# Minibinder design against a bacterial methyltransferase domain-containing protein

Target sequence: MLQEKAELDKFYAAKDPWGYEAHPDDARRRAELLGILPRMRARRVLDVGCGDGFVTFALPGEEVVGVDISENAIQHATAAAGAREDGSRFSFRTASIFDLDDLYPAGHFDLIIVTGVLYPQYIGMAKQSVRVKLDTLLAPDGALVCCHIEAWYQPFFWFNRIDQMMYPYRGHTHLLEVYKK

Starting binder: ERERERERERKLREFFKEFKREYKIGILYGKARGVRDPPAALRPFVLSSLEYAYKYIILGEPFPGSAP

Modelled complex:
Amino acid sequence: MLQEKAELDKFYAAKDPWGYEAHPDDARRRAELLGILPRMRARRVLDVGCGDGFVTFALPGEEVVGVDISENAIQHATAAAGAREDGSRFSFRTASIFDLDDLYPAGHFDLIIVTGVLYPQYIGMAKQSVRVKLDTLLAPDGALVCCHIEAWYQPFFWFNRIDQMMYPYRGHTHLLEVYKK
Amino acid sequence: ERERERERERKLREFFKEFKREYKIGILYGKARGVRDPPAALRPFVLSSLEYAYKYIILGEPFPGSAP
């Protein structure tokens, strides 16, 4: 059973519902993700599960797209982009990971970030569908960066994993991975 | 009790429908990627899918909590 959109929308009705700005673990999460990014020229970047943009605004790229199923999170992220000098780099859309290949053409993104999405409660057993969709969206020489709670997640990409690390996060262990297509 | 049993049966039917679809996608995708033996490469997916059905449908365990 997938977590309901309405539950996530209620959660995101408050500003910063996860406490990202106040919690040192969340600053570490963002820093570790940015530090492991592969050296590449990324023009178009996709952040799947972007929430209110906490990580999104720190990502490289000329065009950075954030997607999340919570309309409230996307509204918060869009407003935050409007307040930034570089805000035109960012766009946010309410969408499920399952809808993305209907919204963007094949090979559109040079770098895809997927954080906290690849769990049974969010994708059920649709691992093969997700594999295909992300492969399709990713440019031929593109990179995929994943960060998930290690105990809840099993890697399932047939890409080349070129880096990984683990770090403590809010009583869990995060697994951070970099894949090249 | 009878309603719980009917709901479990409905979830199992949905599970097998989704499993068959996902397995077919995996086979086709493996072939397109040049995987030598796609059925063998999907064995971990088959096993984890059966564990998913047992844990969350048969036993009715709740999913893990939300994560950021």

All structures and outcomes here come from computational prediction, and no affinity has been measured.

## The binder's tail and first helix

The first mutant carries G26Y, S66F and P68F, and is predicted to bind much more weakly than the starting design, our initial baseline. It has no reliable modelled pose. Binder G26, in helix 1, originally lies just within reach of target Q128 and W158, where a tyrosine may not fit. In the tail, F66 cannot make the serine's side-chain hydrogen bond to target Q3. The two effects cannot be separated.

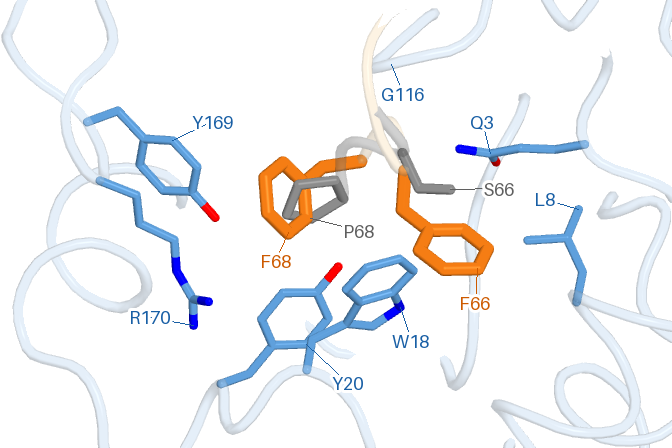
P68F and S66F near target Q3, Y20 and Y169, with old side chains in gray, new ones in orange and target residues in blue. Each close-up shows one of several predicted models, with close polar atoms joined by dashes; the text follows the consensus of the predictions, so the two can differ.

With E18A, G30A and P39A, predicted binding is improved. Helix 1 positions 18 and 30 previously only graze the target. Now A18 packs against target M125 and A30 against target W158, while position 39 stays out of contact. Binder L42 also gains target Q128, although binder V35 loses its packing on W158. Alanine favors helices and offers a small nonpolar surface, either of which could help. All three substitutions enter the baseline.

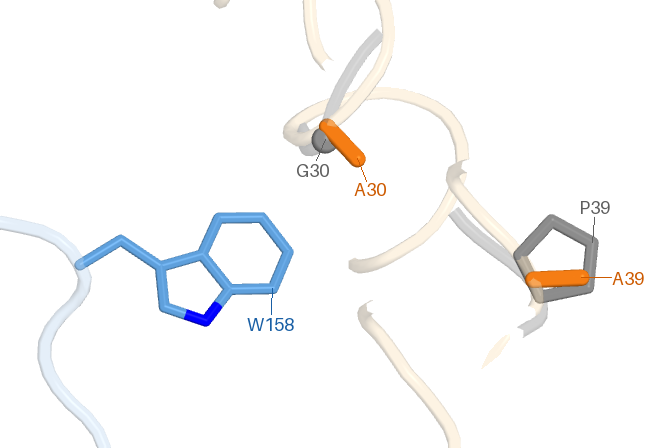
G30A and P39A, shown with target W158.

## The helices along target residues 120 to 135

Computed binding goes down with I25L, Y52I and G65A. L25 extends its contacts from target Q128 to S129 and V132, and position 65 remains peripheral. In helix 2, however, I52 keeps target P120 but loses G124, and binder Y56 loses P120. A broad aromatic ring may cover this proline and glycine surface better than a shorter, branched side chain.

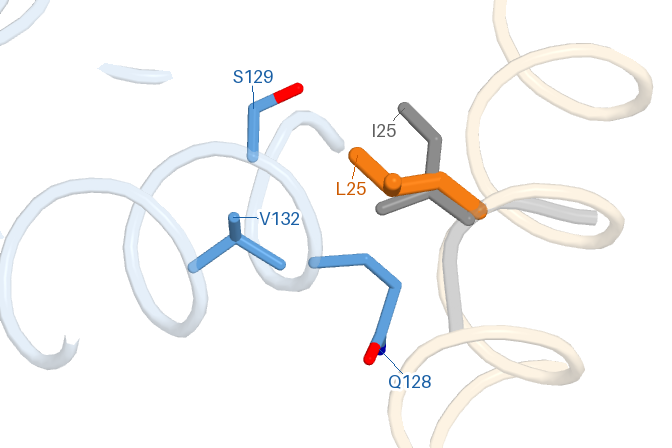
I25L beside target Q128, S129 and V132.

The combination F15M, A30E and S49D is strongly disfavored by the calculation. M15 and D49 both pack on target M125, and E30 trades packing on target W158 for a salt bridge with target R131. Meanwhile, binder R33 loses its salt bridge to target D135 and its hydrogen bond to the W158 backbone, and binder E22 loses its bond to the target K127 backbone. The new ion pair appears not to compensate for the disturbed network.

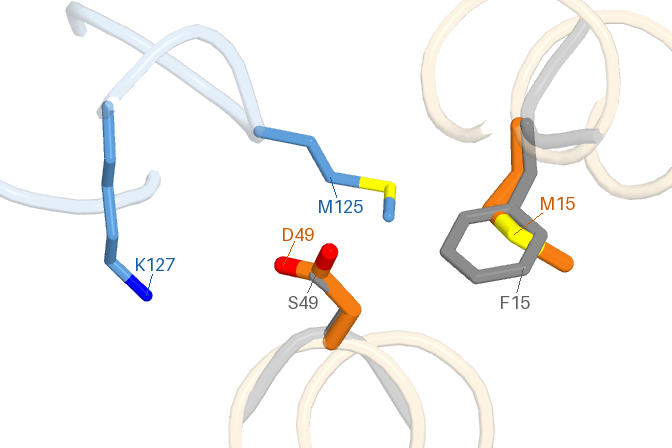
S49D and F15M near target M125 and K127.

A mutant bearing G26A, Y29K and P64V is predicted to bind far more weakly, and cannot be placed on the target with confidence. In the baseline, binder Y29 lies against target R131, V132, D135 and W158 and hydrogen-bonds to D135. Lysine could pair with that aspartate, but lacks the ring's packing surface. Changes at binder G26, beside target Q128, and P64, against target P120 and W152, may also contribute.

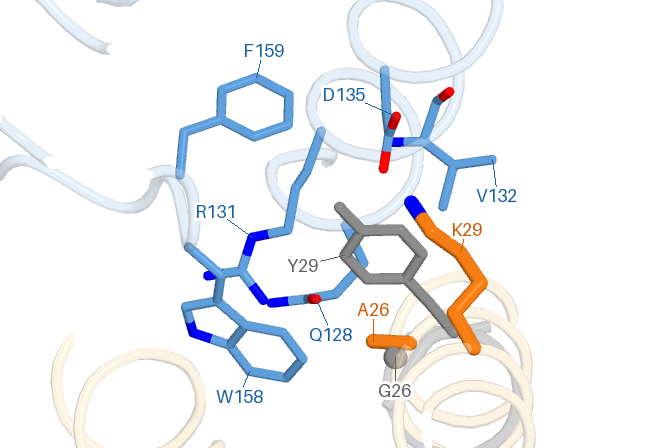
Y29K and G26A overlaid on the baseline pose, with target Q128, R131, V132, D135 and W158.

Introducing F16E, S48D and Y54L raises computed binding. In helix 2, S48 is only marginally in contact with target K127 and Q154, whereas D48 forms a salt bridge with K127. This charge pairing is the most visible explanation. Positions 16 and 54 have no lasting target contact before or after, though they could act through the binder's fold. This mutant becomes the baseline.

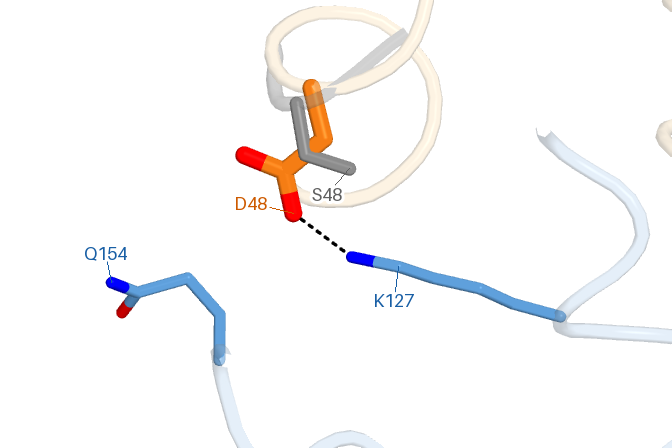
S48D with target K127 and Q154.

Predicted binding is essentially unchanged by K17R, E61L and P68N. None of these positions, one in helix 1 and two in the tail, holds a steady contact with either side chain, which fits the neutral result. The substitutions are not retained.

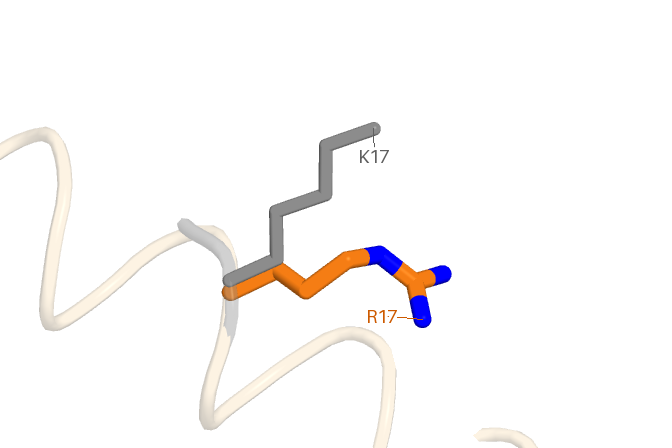
K17R, with no target residue close enough to be drawn.

## Binder E22, the tail and their neighbors

When F15W, E22F and F63Y are combined, computed binding falls sharply and no dependable pose emerges. In the baseline, binder E22 hydrogen-bonds to the backbone of target K127, Q128 and S129, and to the S129 side chain. A carboxylate suits such a cluster of donors, whereas phenylalanine cannot take over those bonds. That loss is a plausible cause, although the larger W15 may also fit poorly against target M125.

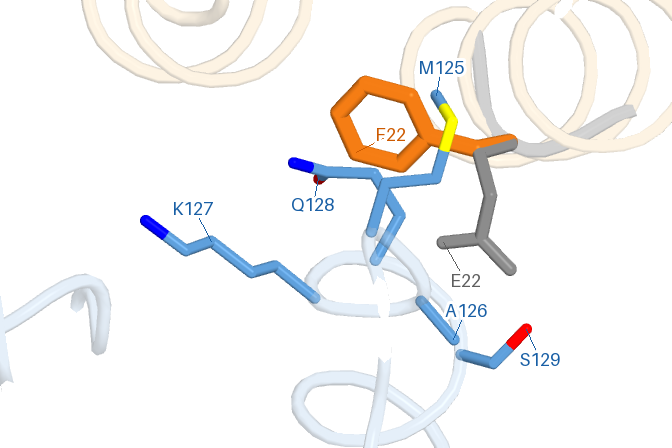
E22F overlaid on the baseline pose beside target residues M125 through S129.

The calculation disfavors A41V, F63Y and P64L together. V41 still packs on target W158. In the tail, Y63 keeps target P120 and Q121 but loses M1, while L64 keeps W152 but loses P120 and the backbone hydrogen bond to Q121. Binder G65 picks up a bond to Q121, suggesting that the tail shifts once proline no longer constrains it. A pose survives here, so F63Y alone probably does not explain the previous mutant's result.

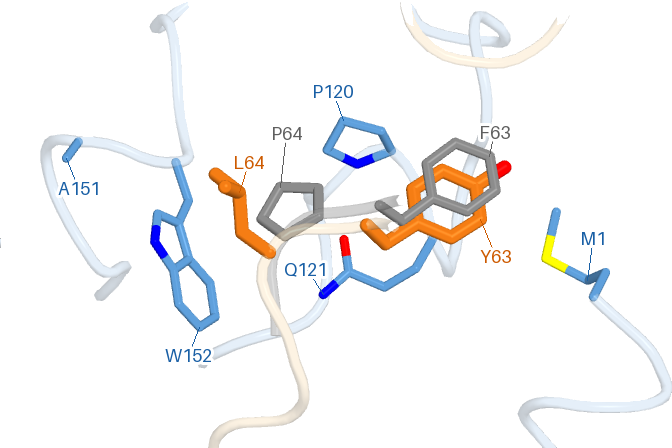
F63Y and P64L with target M1, P120, Q121 and W152.

Y29W, R33L and F63Q give a large reduction in predicted binding. W29 still hydrogen-bonds to target D135 but no longer packs on R131 or W158. Uncharged L33 gives up both the D135 salt bridge and the bond to the W158 backbone. Q63 retains only target Q121, and binder Y56 and P64 lose target P120. With both ends of the interface eroded, no single substitution can be blamed.

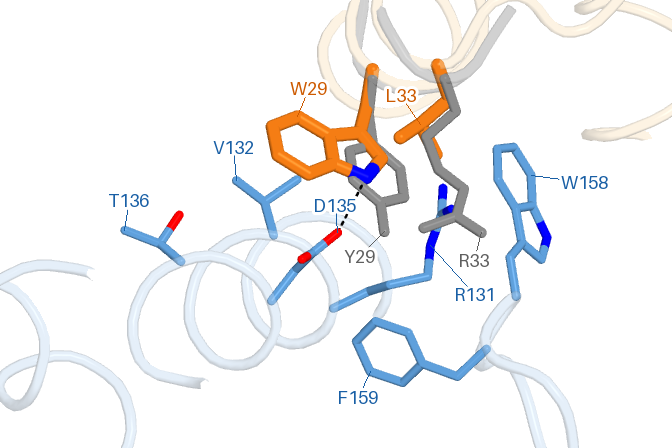
Y29W and R33L near target R131, V132, D135 and W158.

The mutant with F19E, E22W and Y52D is also predicted to bind much more weakly, with its position on the target left uncertain. Carboxylates replace the rings that cover target M125 (binder F19) and target P120 and G124 (binder Y52), and charge is generally costly to bury on such surfaces. Tryptophan at position 22, like phenylalanine, cannot accept the hydrogen bonds that glutamate does.

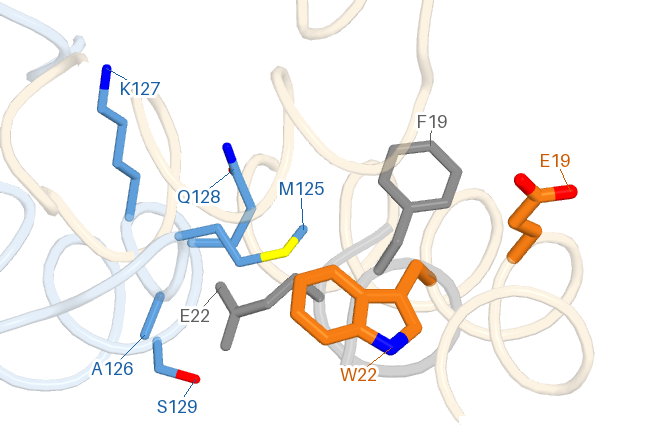
E22W and F19E overlaid on the baseline pose beside target residues M125 through S129.

## The patches around target D135, W158 and M125

With Y29K, S49Y and P64L, computed binding drops steeply, and the model settles on no trustworthy pose. P64L has already proved compatible with a pose, so suspicion falls on the other two. Y29K again removes the ring from target V132 and W158, and S49Y adds bulk where serine only brushes target M125.

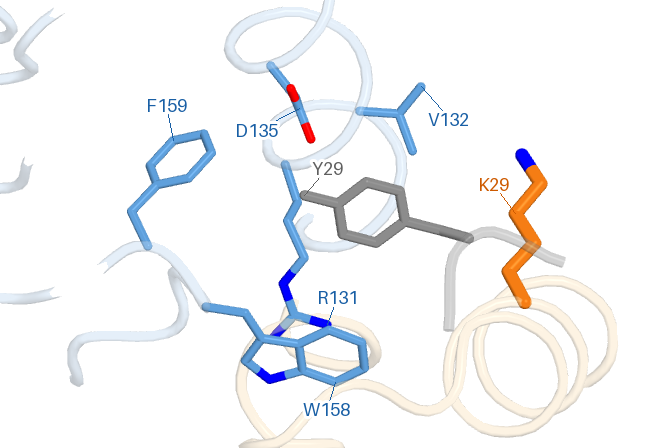
Y29K overlaid on the baseline pose, with target R131, V132, D135 and W158.

A30K, R33A and A41M are heavily disfavored by the calculation. K30 still packs on target W158, but M41 hardly reaches it, and binder Y29 loses target R131. A33 makes no steady contact, forfeiting the arginine's bonds to target D135 and the W158 backbone. As with leucine, the result suggests that position 33 needs a long, positively charged hydrogen-bond donor.

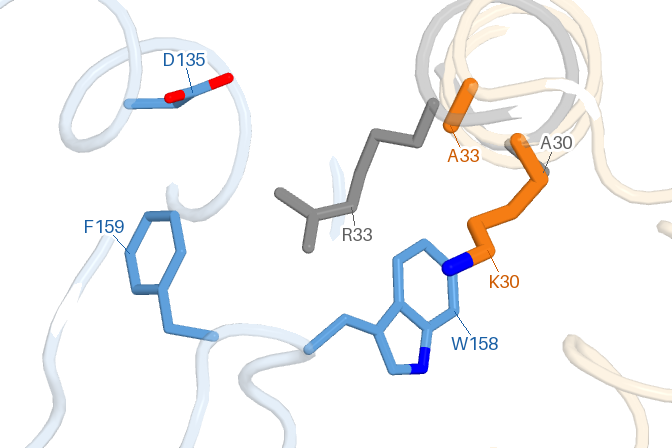
R33A and A30K near target D135, W158 and F159.

Predicted binding is greatly reduced by F19E, Y29M and V35R. E19 largely loses the phenylalanine's contact with target M125. M29 preserves packing on target R131 and V132 but loses W158 and D135, having no hydroxyl to offer the aspartate. Loop position 35 stays marginal, so the two lost aromatic side chains are the likelier causes.

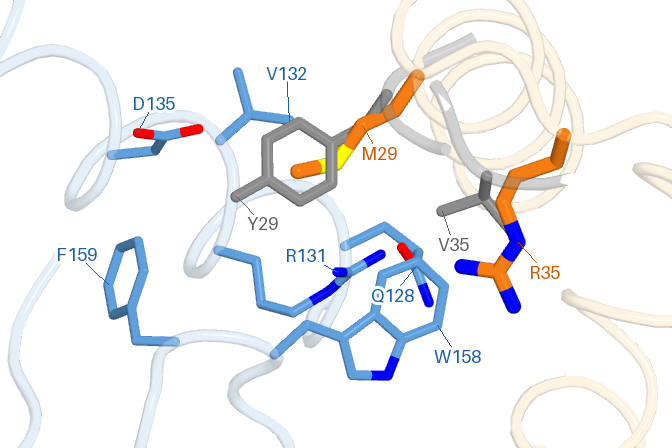
Y29M and V35R with target R131, V132, D135 and W158.

The mutant carrying Y29N, A30V and V35Q is predicted to bind more weakly. The short N29 reaches only target V132, and Q35 has no steady contact. V30 maintains packing on target W158, but binder A41 loses it. The contacts do not explain why this decline is smaller than in the other mutants lacking Y29.

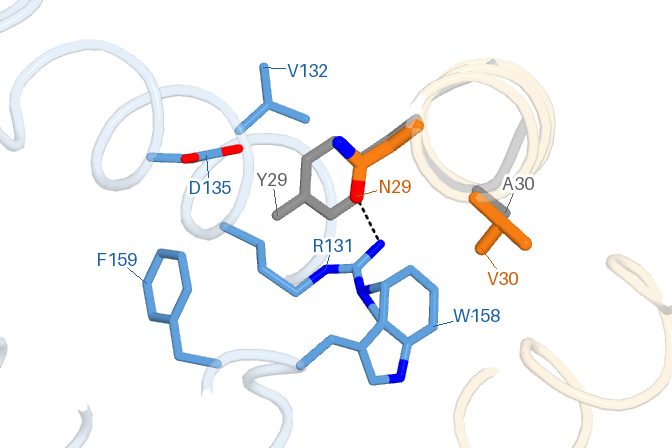
Y29N and A30V near target V132, D135 and W158.

For F15I, F19W and A41F, computed binding goes down. I15 still packs on target M125, but W19, despite its size, scarcely meets it. F41 packs on target W158, while binder A30 and R33 lose their packing there, perhaps displaced by the larger ring. New backbone hydrogen bonds from binder F45 to target Q128 and R131 apparently do not make up the difference.

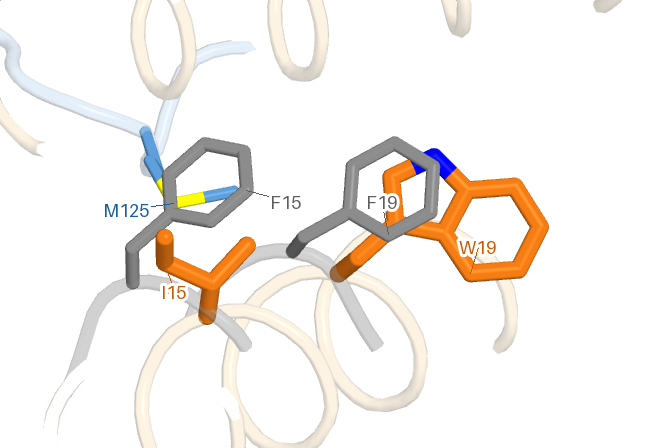
F15I and F19W beside target M125.

## The design and the interface it uses

The best design carries E18A, G30A and P39A together with F16E, S48D and Y54L. It is predicted to bind much more tightly than the starting binder, and its interface is modelled with confidence.

Final binder: ERERERERERKLREFEKAFKREYKIGILYAKARGVRDPAAALRPFVLDSLEYALKYIILGEPFPGSAP

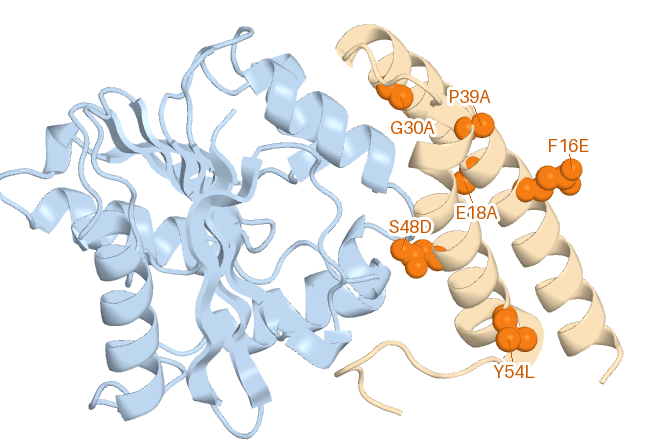
The whole final complex, with the target in pale blue, the binder in pale orange and side chains that differ from the start as orange spheres.

Because substitutions always come in groups, preferences at single positions are inferences. The predictions favor three polar anchors on the binder: E22 against the backbone of target residues 127 to 129, R33 against target D135 and the W158 backbone, and D48 against target K127. Binder Y29 combines broad packing with a hydrogen bond to D135, and every mutant replacing it has lower computed binding.

Around these anchors, the predictions favor closely fitting nonpolar surfaces. Binder F15, A18 and F19 cover target M125, and the small A30 and A41 sit against target W158. Binder Y52, F63 and P64 gather around target P120.

The calculations argue against aromatic residues at binder position 22, loss of the arginine at 33, acidic residues at 19 or 52, and added bulk at 26, 30 or 41. They also disfavor gaining new contacts at the expense of the existing anchors.